# Fitting a nanobody to a Nif11 domain-containing protein

How does a binder cover a surface where oily and charged side chains lie side by side? Burying a hydrophobic group is usually favorable, while taking water from a charge is costly unless a partner replaces it. A largely helical site on a Nif11 domain-containing protein from Hyphomicrobiales poses this problem. All structures and outcomes here are computed, and none has been checked by experiment.

Target sequence: MTNADMDRLKTDASGNTGLSAVLAEAVEGFSSTEDAVRFLASRGFEVTASDLAAAASDTEAPAEAEESEDAEEDGYGALMRFVRQS

Starting nanobody: QVQLVESGGALVQPGGSLRLSCAASGFTGDDYWMRWYRQAPGKEREWVAGIAMFSGKTSYEDSVEGRFTISRDDARNTVYLQMNSLKPEDTAVYYCAAKEFSPDYSAKTYWGQGTQVTVSS

Structure prediction before any mutation:
């Protein structure tokens, strides 16, 4: 069941990493989950829209979370927020 | 080499309109943002508007939203900033910038030379 590229994405895009910084910025330009899929594919992550949706559903989503841009949200967090809102 | 060339800056009266152009060359794909920044004398350069070339999604700084429209012509690799309802506080040198994302998780920013917009009676 586990998509290894999803696992690698979560690891590589969490915290203070180069991918995290690039992804947090690029997510602001996505219009759809397919944009995210294409962006990630170009960087060696073969994930599907379904993989992203499942991961976003598994993320803890506090009822009052505004998805604040100035919180300690890393690139993976920004991606998950975008996918939940798609 | 990536190059950005702005044009279209002029002197206009308050309430007037102006269209800026930014011609881009040297990119090998669409994995980049195109953005407009502006800098008034004695002030820091500030972001105005952007368009993600990989999606076409646009975004605007609050003070220009509703007045400025960023758009693109993919065939000419040119981005435009249509500025309507211009105010004296819009007076600045306007810079085109591109931020290109690399597959190796890096990004590089390129700047144009700037074009002067003056809004004055």
């Amino acid at each position: 069941m586990t998509n290894a590229d999803m696992d690698r994405l979560k690891t590589d895009a969490s915290g203070n990493t180069g991918l995290s910084a690039v992804l947090a910025e690029a997510v602001e330009g996505f219009s759809s989950t397919e944009d995210a899929v294409r962006f990630l594919a170009s960087r060696g992550f073969e994930v599907t829209a379904s993989d992203l949706a499942a991961a976003a559903s598994d993320t803890e989503a506090p009822a009052e979370a505004e998805e604040s841009e100035d919180a300690e949200e890393d690139g993976y967090g920004a991606l998950m927020r975008f996918v939940r809102q798609s | 080499q990536v190059q950005l060339v702005e044009s279209g800056g002029a002197l206009v009266q308050p309430g007037g309109s102006l269209r800026l152009s930014c011609a881009a060359s040297g990119f090998t794909g669409d994995d980049y943002w195109m953005r407009w920044y502006r800098q008034a004398p004695g002030k820091e350069r500030e972001w105005v508007a952007g368009i993600a070339m990989f999606s076409g999604k646009t975004s605007y700084e609050d003070s220009v939203e509703g007045r400025f429209t960023i758009s693109r012509d993919d065939a000419r690799n040119t981005v435009y900033l249509q500025m309507n309802s211009l105010k004296p506080e819009d007076t600045a040198v306007y810079y085109c910038a591109a931020k290109e994302f690399s597959p190796d998780y890096s990004a590089k920013t390129y700047w144009g030379q700037g074009t002067q917009v003056t809004v004055s009676s």

Numbering runs sequentially along each chain, not by an antibody scheme. Each design makes substitutions in the running best nanobody, initially the starting one, and is compared with it.

## CDR3 and the target's helices

Problem: In the binder's CDR3 loop, K99 lies against target E25 and forms a salt bridge with it. Does K99R change the predicted hold?

Solution: Yes, the modelled hold improves, and this becomes the running best. Arginine keeps both interactions, and its broad guanidinium group may pair better with the carboxylate.

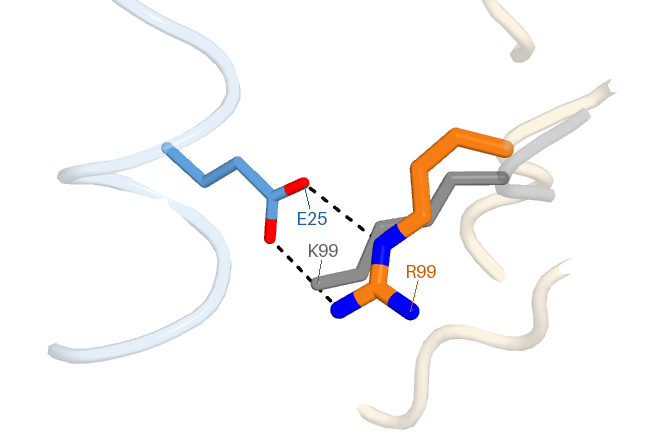
K99R beside target E25, with the old side chain gray, the new one orange and the target blue. In every panel, a dashed line is a polar contact in that particular model; the text follows the consensus of the predictions, so the two can differ.

Problem: Binder F101 rests on target V22, E25, A26 and F39. True or false: F101Y is predicted to outperform the running best.

Solution: True, and the substitution is carried forward. Tyrosine keeps that packing and adds a hydrogen bond to target E25, while binder F54 gains contact with target A26. A ring with a polar tip plausibly suits a hydrophobic patch edged by an acid.

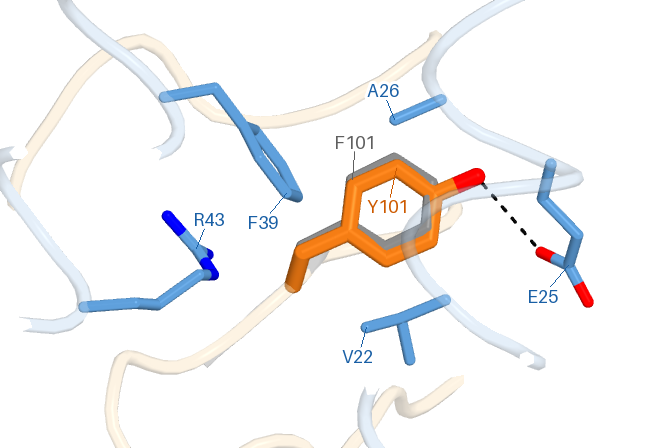
F101Y among target V22, E25, A26, F39 and R43.

Problem: Binder S102 makes a backbone hydrogen bond to target R43. What is the predicted outcome of S102L?

Solution: No meaningful shift, so the running best keeps serine. Leucine makes the same bond, which presumably depends little on the side chain.

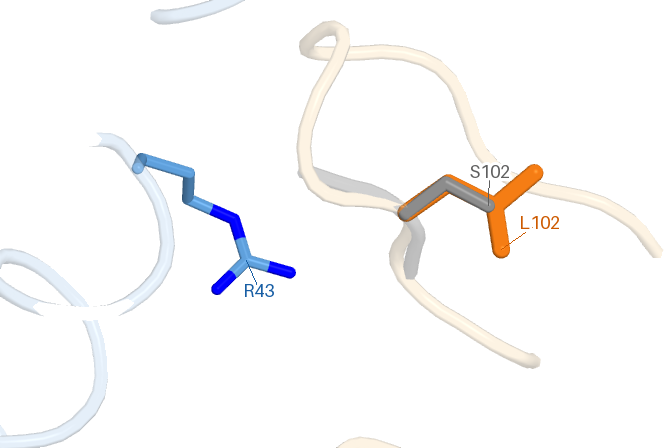
S102L beside target R43.

## CDR2 and CDR3 across the site

Problem: Binder S55, in CDR2, hydrogen-bonds to the backbone of target G29, and binder S102 bonds to target R43. Do S55T and S102Q together alter the modelled hold?

Solution: Yes, it is predicted to be far weaker. Threonine keeps its bond and reaches target D35, but glutamine only grazes R43. Salt bridges gained elsewhere do not compensate. The lost backbone bond may matter, though neither substitution is isolated.

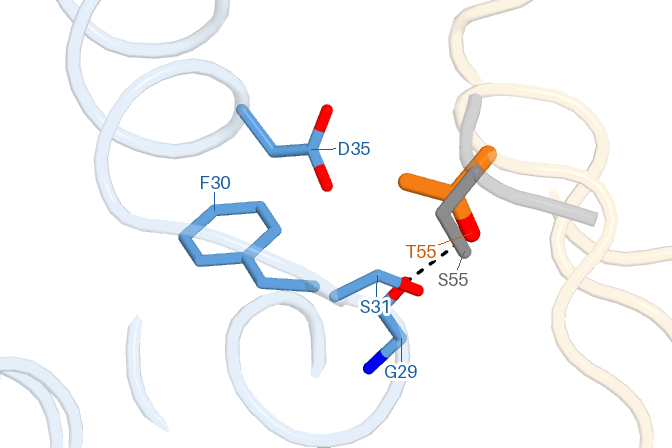
S55T near target G29, F30, S31 and D35.

Problem: Binder P103, in CDR3, lightly brushes target S42 and R43. True or false: P103D is expected to beat the running best.

Solution: False, it is predicted to fall far behind. Aspartate lies against target G18 and V22, and binder W33 trades target E28 and G29 for E25. Proline may be valuable for shaping the loop.

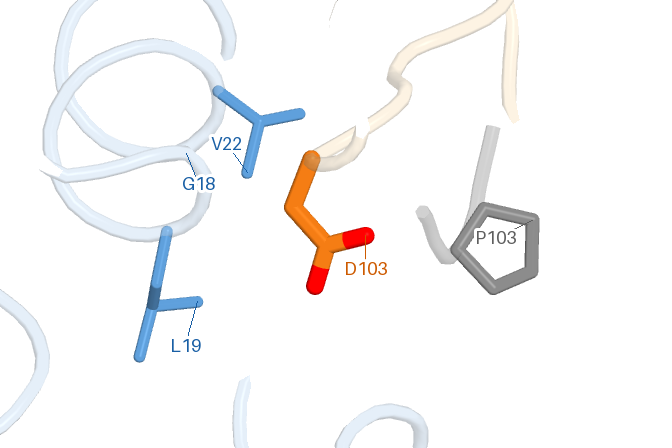
P103D near target G18, L19 and V22, with the earlier binder laid onto the new pose.

Problem: Binder A107, also in CDR3, scarcely reaches target V22. What does A107W do to computed binding?

Solution: It brings a large reduction. Tryptophan contacts target V22 and E25 and hydrogen-bonds to E25, but binder S102 loses its bond to target R43, and binder F54 leaves target A26. Accommodating the bulk probably disturbs the fit elsewhere.

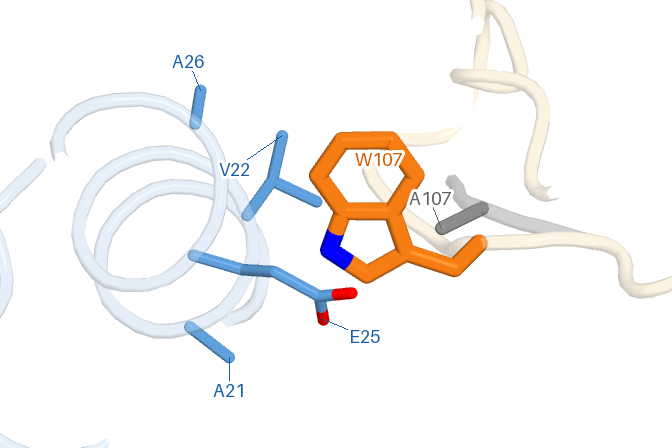
A107W beside target A21, V22, E25 and A26.

Problem: Binder Y101 covers target V22, E25, A26 and F39, with hydrogen bonds to E25 and R43. Does swapping in Y101K change the predicted grip?

Solution: Yes, the modelled grip is far poorer, and no reliable pose emerges. Lysine could in principle pair with target E25, but it likely cannot replace the ring's packing.

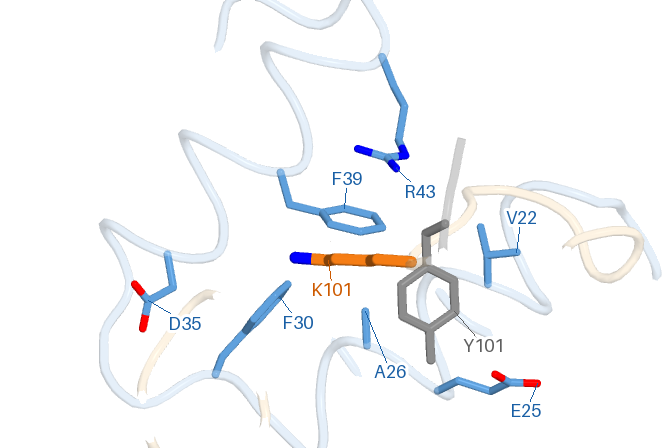
Y101K laid onto the earlier pose, near target V22, E25, A26 and F39.

Problem: Binder S55 bonds to the backbone of target G29. True or false: S55R improves predicted binding.

Solution: False, the design fares far worse and cannot be placed with confidence. A close approach to the target backbone may leave little room for arginine.

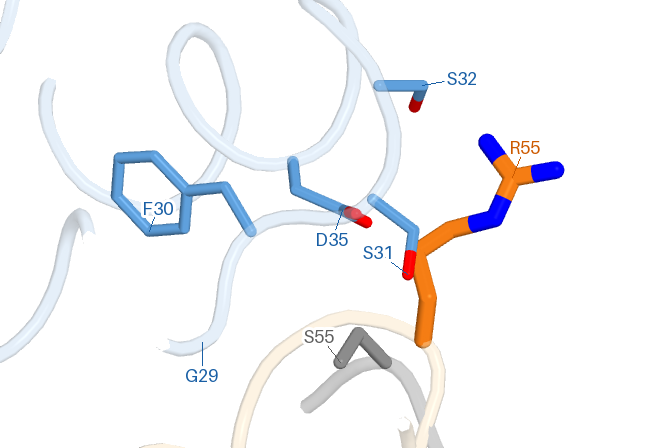
S55R laid onto the earlier pose, near target G29, S31 and D35.

## The loops around target E25 and G29

Problem: Binder W33, in CDR1, leans on target E28 and G29, and binder A52, in CDR2, also meets G29. What is the predicted outcome of W33K with A52Y?

Solution: A reduction. Tyrosine now covers target E28 and G29, lysine hardly reaches target E25, and binder Y101 loses contact with target A26. Either the added bulk or the new charge could be responsible.

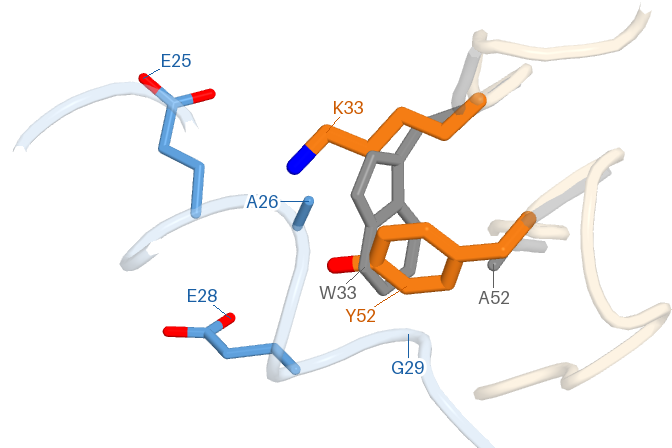
W33K and A52Y near target E25, A26, E28 and G29.

Problem: Binder P103 makes only glancing contact with target S42 and R43. Does the modelled binder hold on differently with P103Y?

Solution: Yes, its predicted hold drops sharply. Tyrosine settles on target G18, L19 and V22, while binder W33 again leaves target E28 and G29. Similar changes from two such different side chains suggest that losing proline's constraint is the cause.

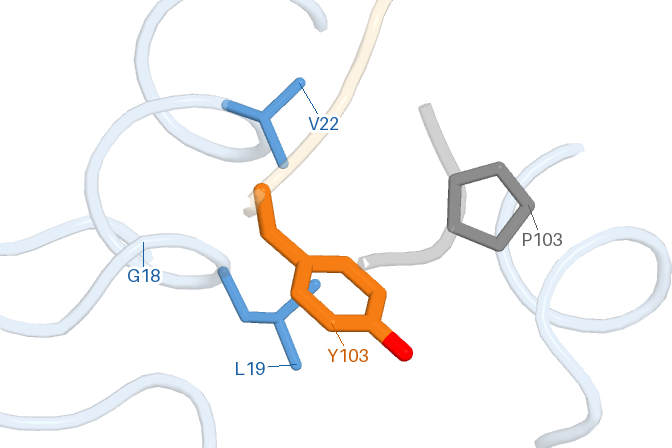
P103Y near target G18, L19 and V22, with the earlier binder laid onto the new pose.

Problem: The ring of binder Y101 spans target V22, E25, A26 and F39. True or false: Y101R is expected to outperform the running best.

Solution: False, it is predicted to bind far less well, with no dependable pose. As with lysine, a positive charge seems a poor exchange for an aromatic ring here.

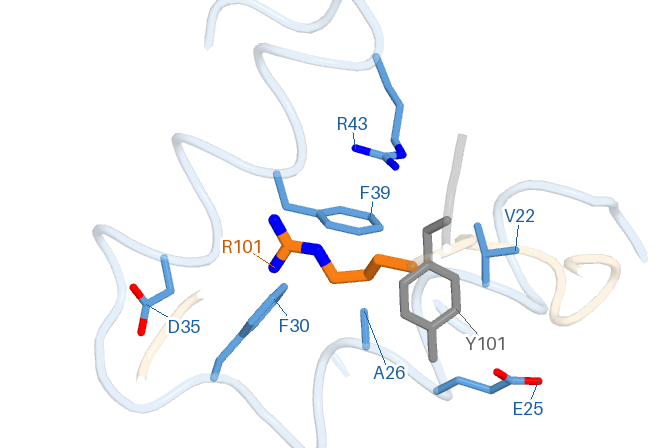
Y101R laid onto the earlier pose, near target V22, E25, A26 and F39.

## The surface around target R43

Problem: Binder D31, in CDR1, touches target F39 and forms a salt bridge with target R43. How does D31N affect computed binding?

Solution: It causes a large reduction. Asparagine gives up both interactions and hydrogen-bonds to target S42 instead. Because the two side chains are nearly the same size, the missing charge is the likely cause.

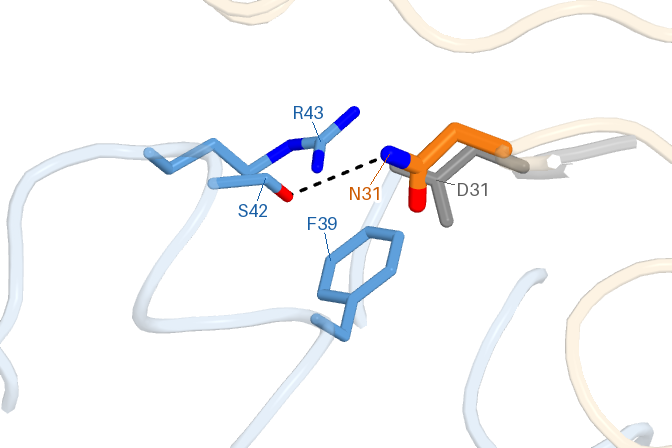
D31N beside target F39, S42 and R43.

Problem: Binder Y105, in CDR3, nestles against target G18, L19, R43 and F45. Does Y105H shift the predicted hold?

Solution: Yes, the computed hold is far weaker, and the pose is uncertain. Histidine's smaller, more polar ring probably covers this largely nonpolar patch poorly.

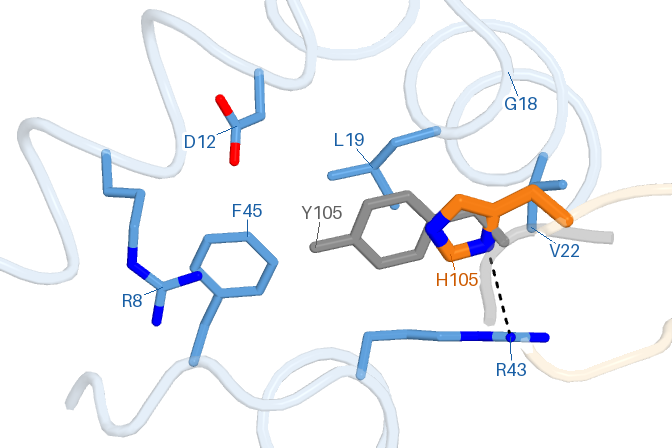
Y105H near target G18, L19, R43 and F45.

Problem: Binder Y105 has those same partners in the running best. True or false: Y105K raises predicted binding.

Solution: False, it is predicted to underperform. Lysine finds no lasting contact, the pose shifts, and binder W33 and F54 change partners. The tyrosine appears to anchor this edge, although the contacts do not explain why lysine costs less than histidine.

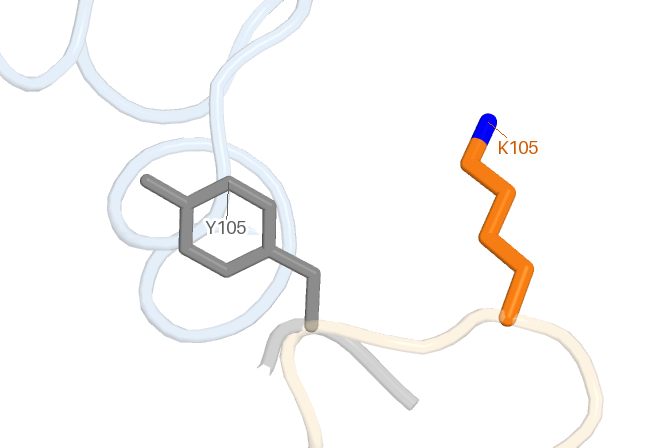
Y105K, with the earlier binder laid onto the new pose.

## The aromatic side chains and their neighbors

Problem: Binder S55 bonds to target G29, while binder Y105 covers target G18, L19, R43 and F45. What is the predicted result of S55H with Y105I?

Solution: A large reduction, without a trustworthy pose. Crowding at binder position 55 and loss of the ring at 105 are both plausible, and this design cannot separate them.

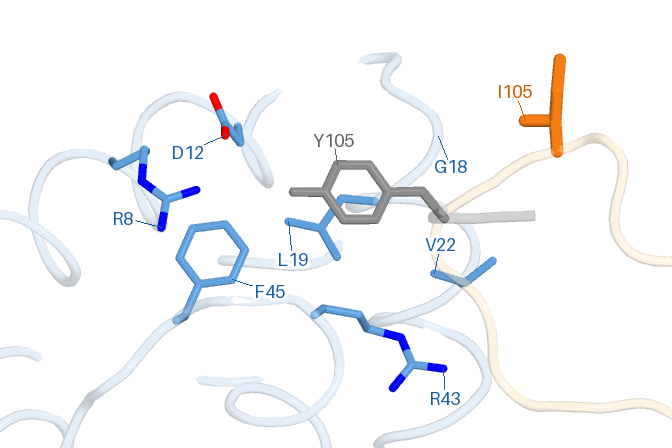
Y105I laid onto the earlier pose, near target G18, L19, R43 and F45.

Problem: Binder F54, in CDR2, sits against target A26, G29 and F30. Is the modelled hold any different with F54N?

Solution: Yes, it is predicted to be much weaker, and the binder has no convincing placement. Small, polar asparagine presumably cannot supply the broad hydrophobic face this patch favors.

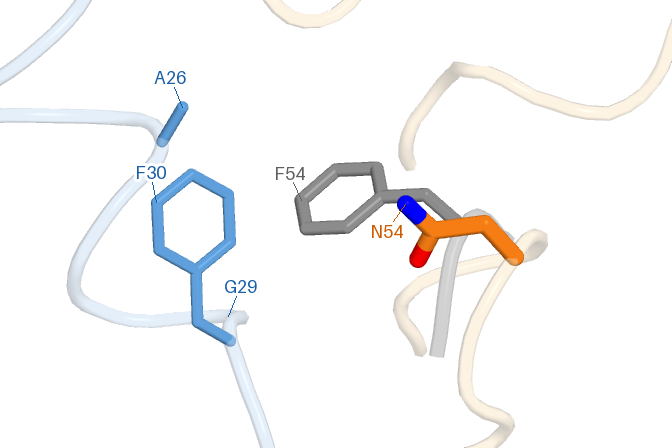
F54N laid onto the earlier pose, near target A26, G29 and F30.

Problem: Binder S55 bonds to target G29, and binder Y101 lies on target V22, E25, A26 and F39. True or false: S55L with Y101M is expected to beat the running best.

Solution: False, predicted binding is far worse, and no pose is well supported. Both substitutions remove a hydrogen-bonding hydroxyl, and methionine also gives up the ring, so either or both may contribute.

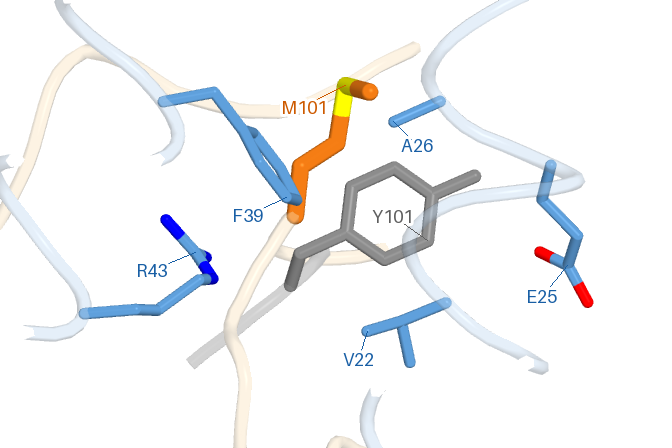
Y101M laid onto the earlier pose, near target V22, E25, A26, F39 and R43.

Problem: Binder W33 contacts target E28 and G29, and the backbone of binder S102 bonds to target R43. What is the computed outcome of W33I with S102L?

Solution: An improvement, and both substitutions join the running best. Leucine keeps the backbone bond, while isoleucine makes no consistent contact with the target. Since S102L alone ties, W33I probably supplies the gain, by itself or in concert with leucine. The contacts do not explain why.

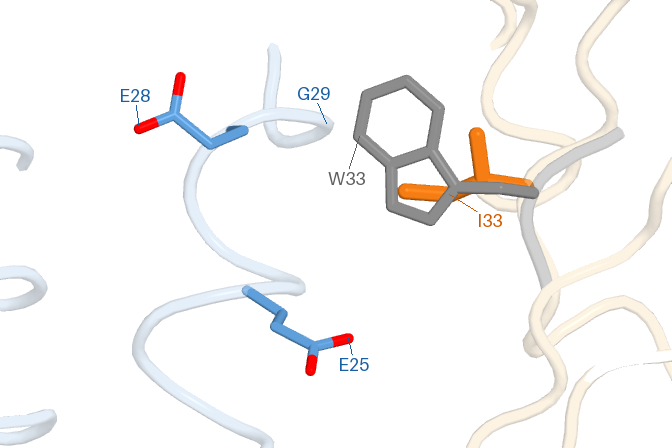
W33I near target E25, E28 and G29.

## The whole interface

The best design overall carries W33I, K99R, F101Y and S102L. It is predicted to bind far better than the starting nanobody, and its interface is modelled with confidence.

Final sequence: QVQLVESGGALVQPGGSLRLSCAASGFTGDDYIMRWYRQAPGKEREWVAGIAMFSGKTSYEDSVEGRFTISRDDARNTVYLQMNSLKPEDTAVYYCAAREYLPDYSAKTYWGQGTQVTVSS

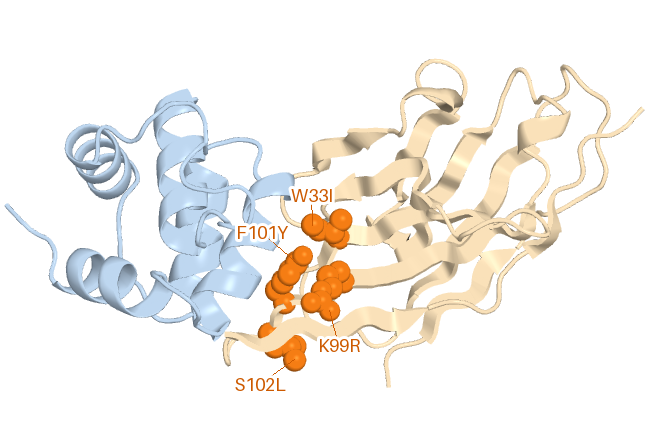
The final complex, with the target pale blue, the binder pale orange and side chains that differ from the start as orange spheres.

The predictions favor three aromatic anchors on the binder. F54 covers target G29 and F30, Y105 covers target L19, R43 and F45, and Y101 lies across target V22, A26 and F39 while hydrogen-bonding to E25. Around these rings they favor matched charges, with binder D31 opposite target R43 and binder R99 opposite target E25.

Backbone hydrogen bonds complete the modelled fit. Binder S55 and K57 bond to the main chain of target G29 and E28, and every design with a larger residue at 55 fares far worse. Binder position 102 reaches target R43 through its own backbone and accepts serine or leucine. Alongside that leucine, isoleucine is preferred to tryptophan at binder position 33.

The predictions argue against trading the binder's anchoring rings for charged or smaller polar side chains, neutralizing D31, replacing P103 or putting tryptophan at 107. At those last two positions, new contacts come with losses elsewhere, so a residue that hardly meets the target can still be worth keeping.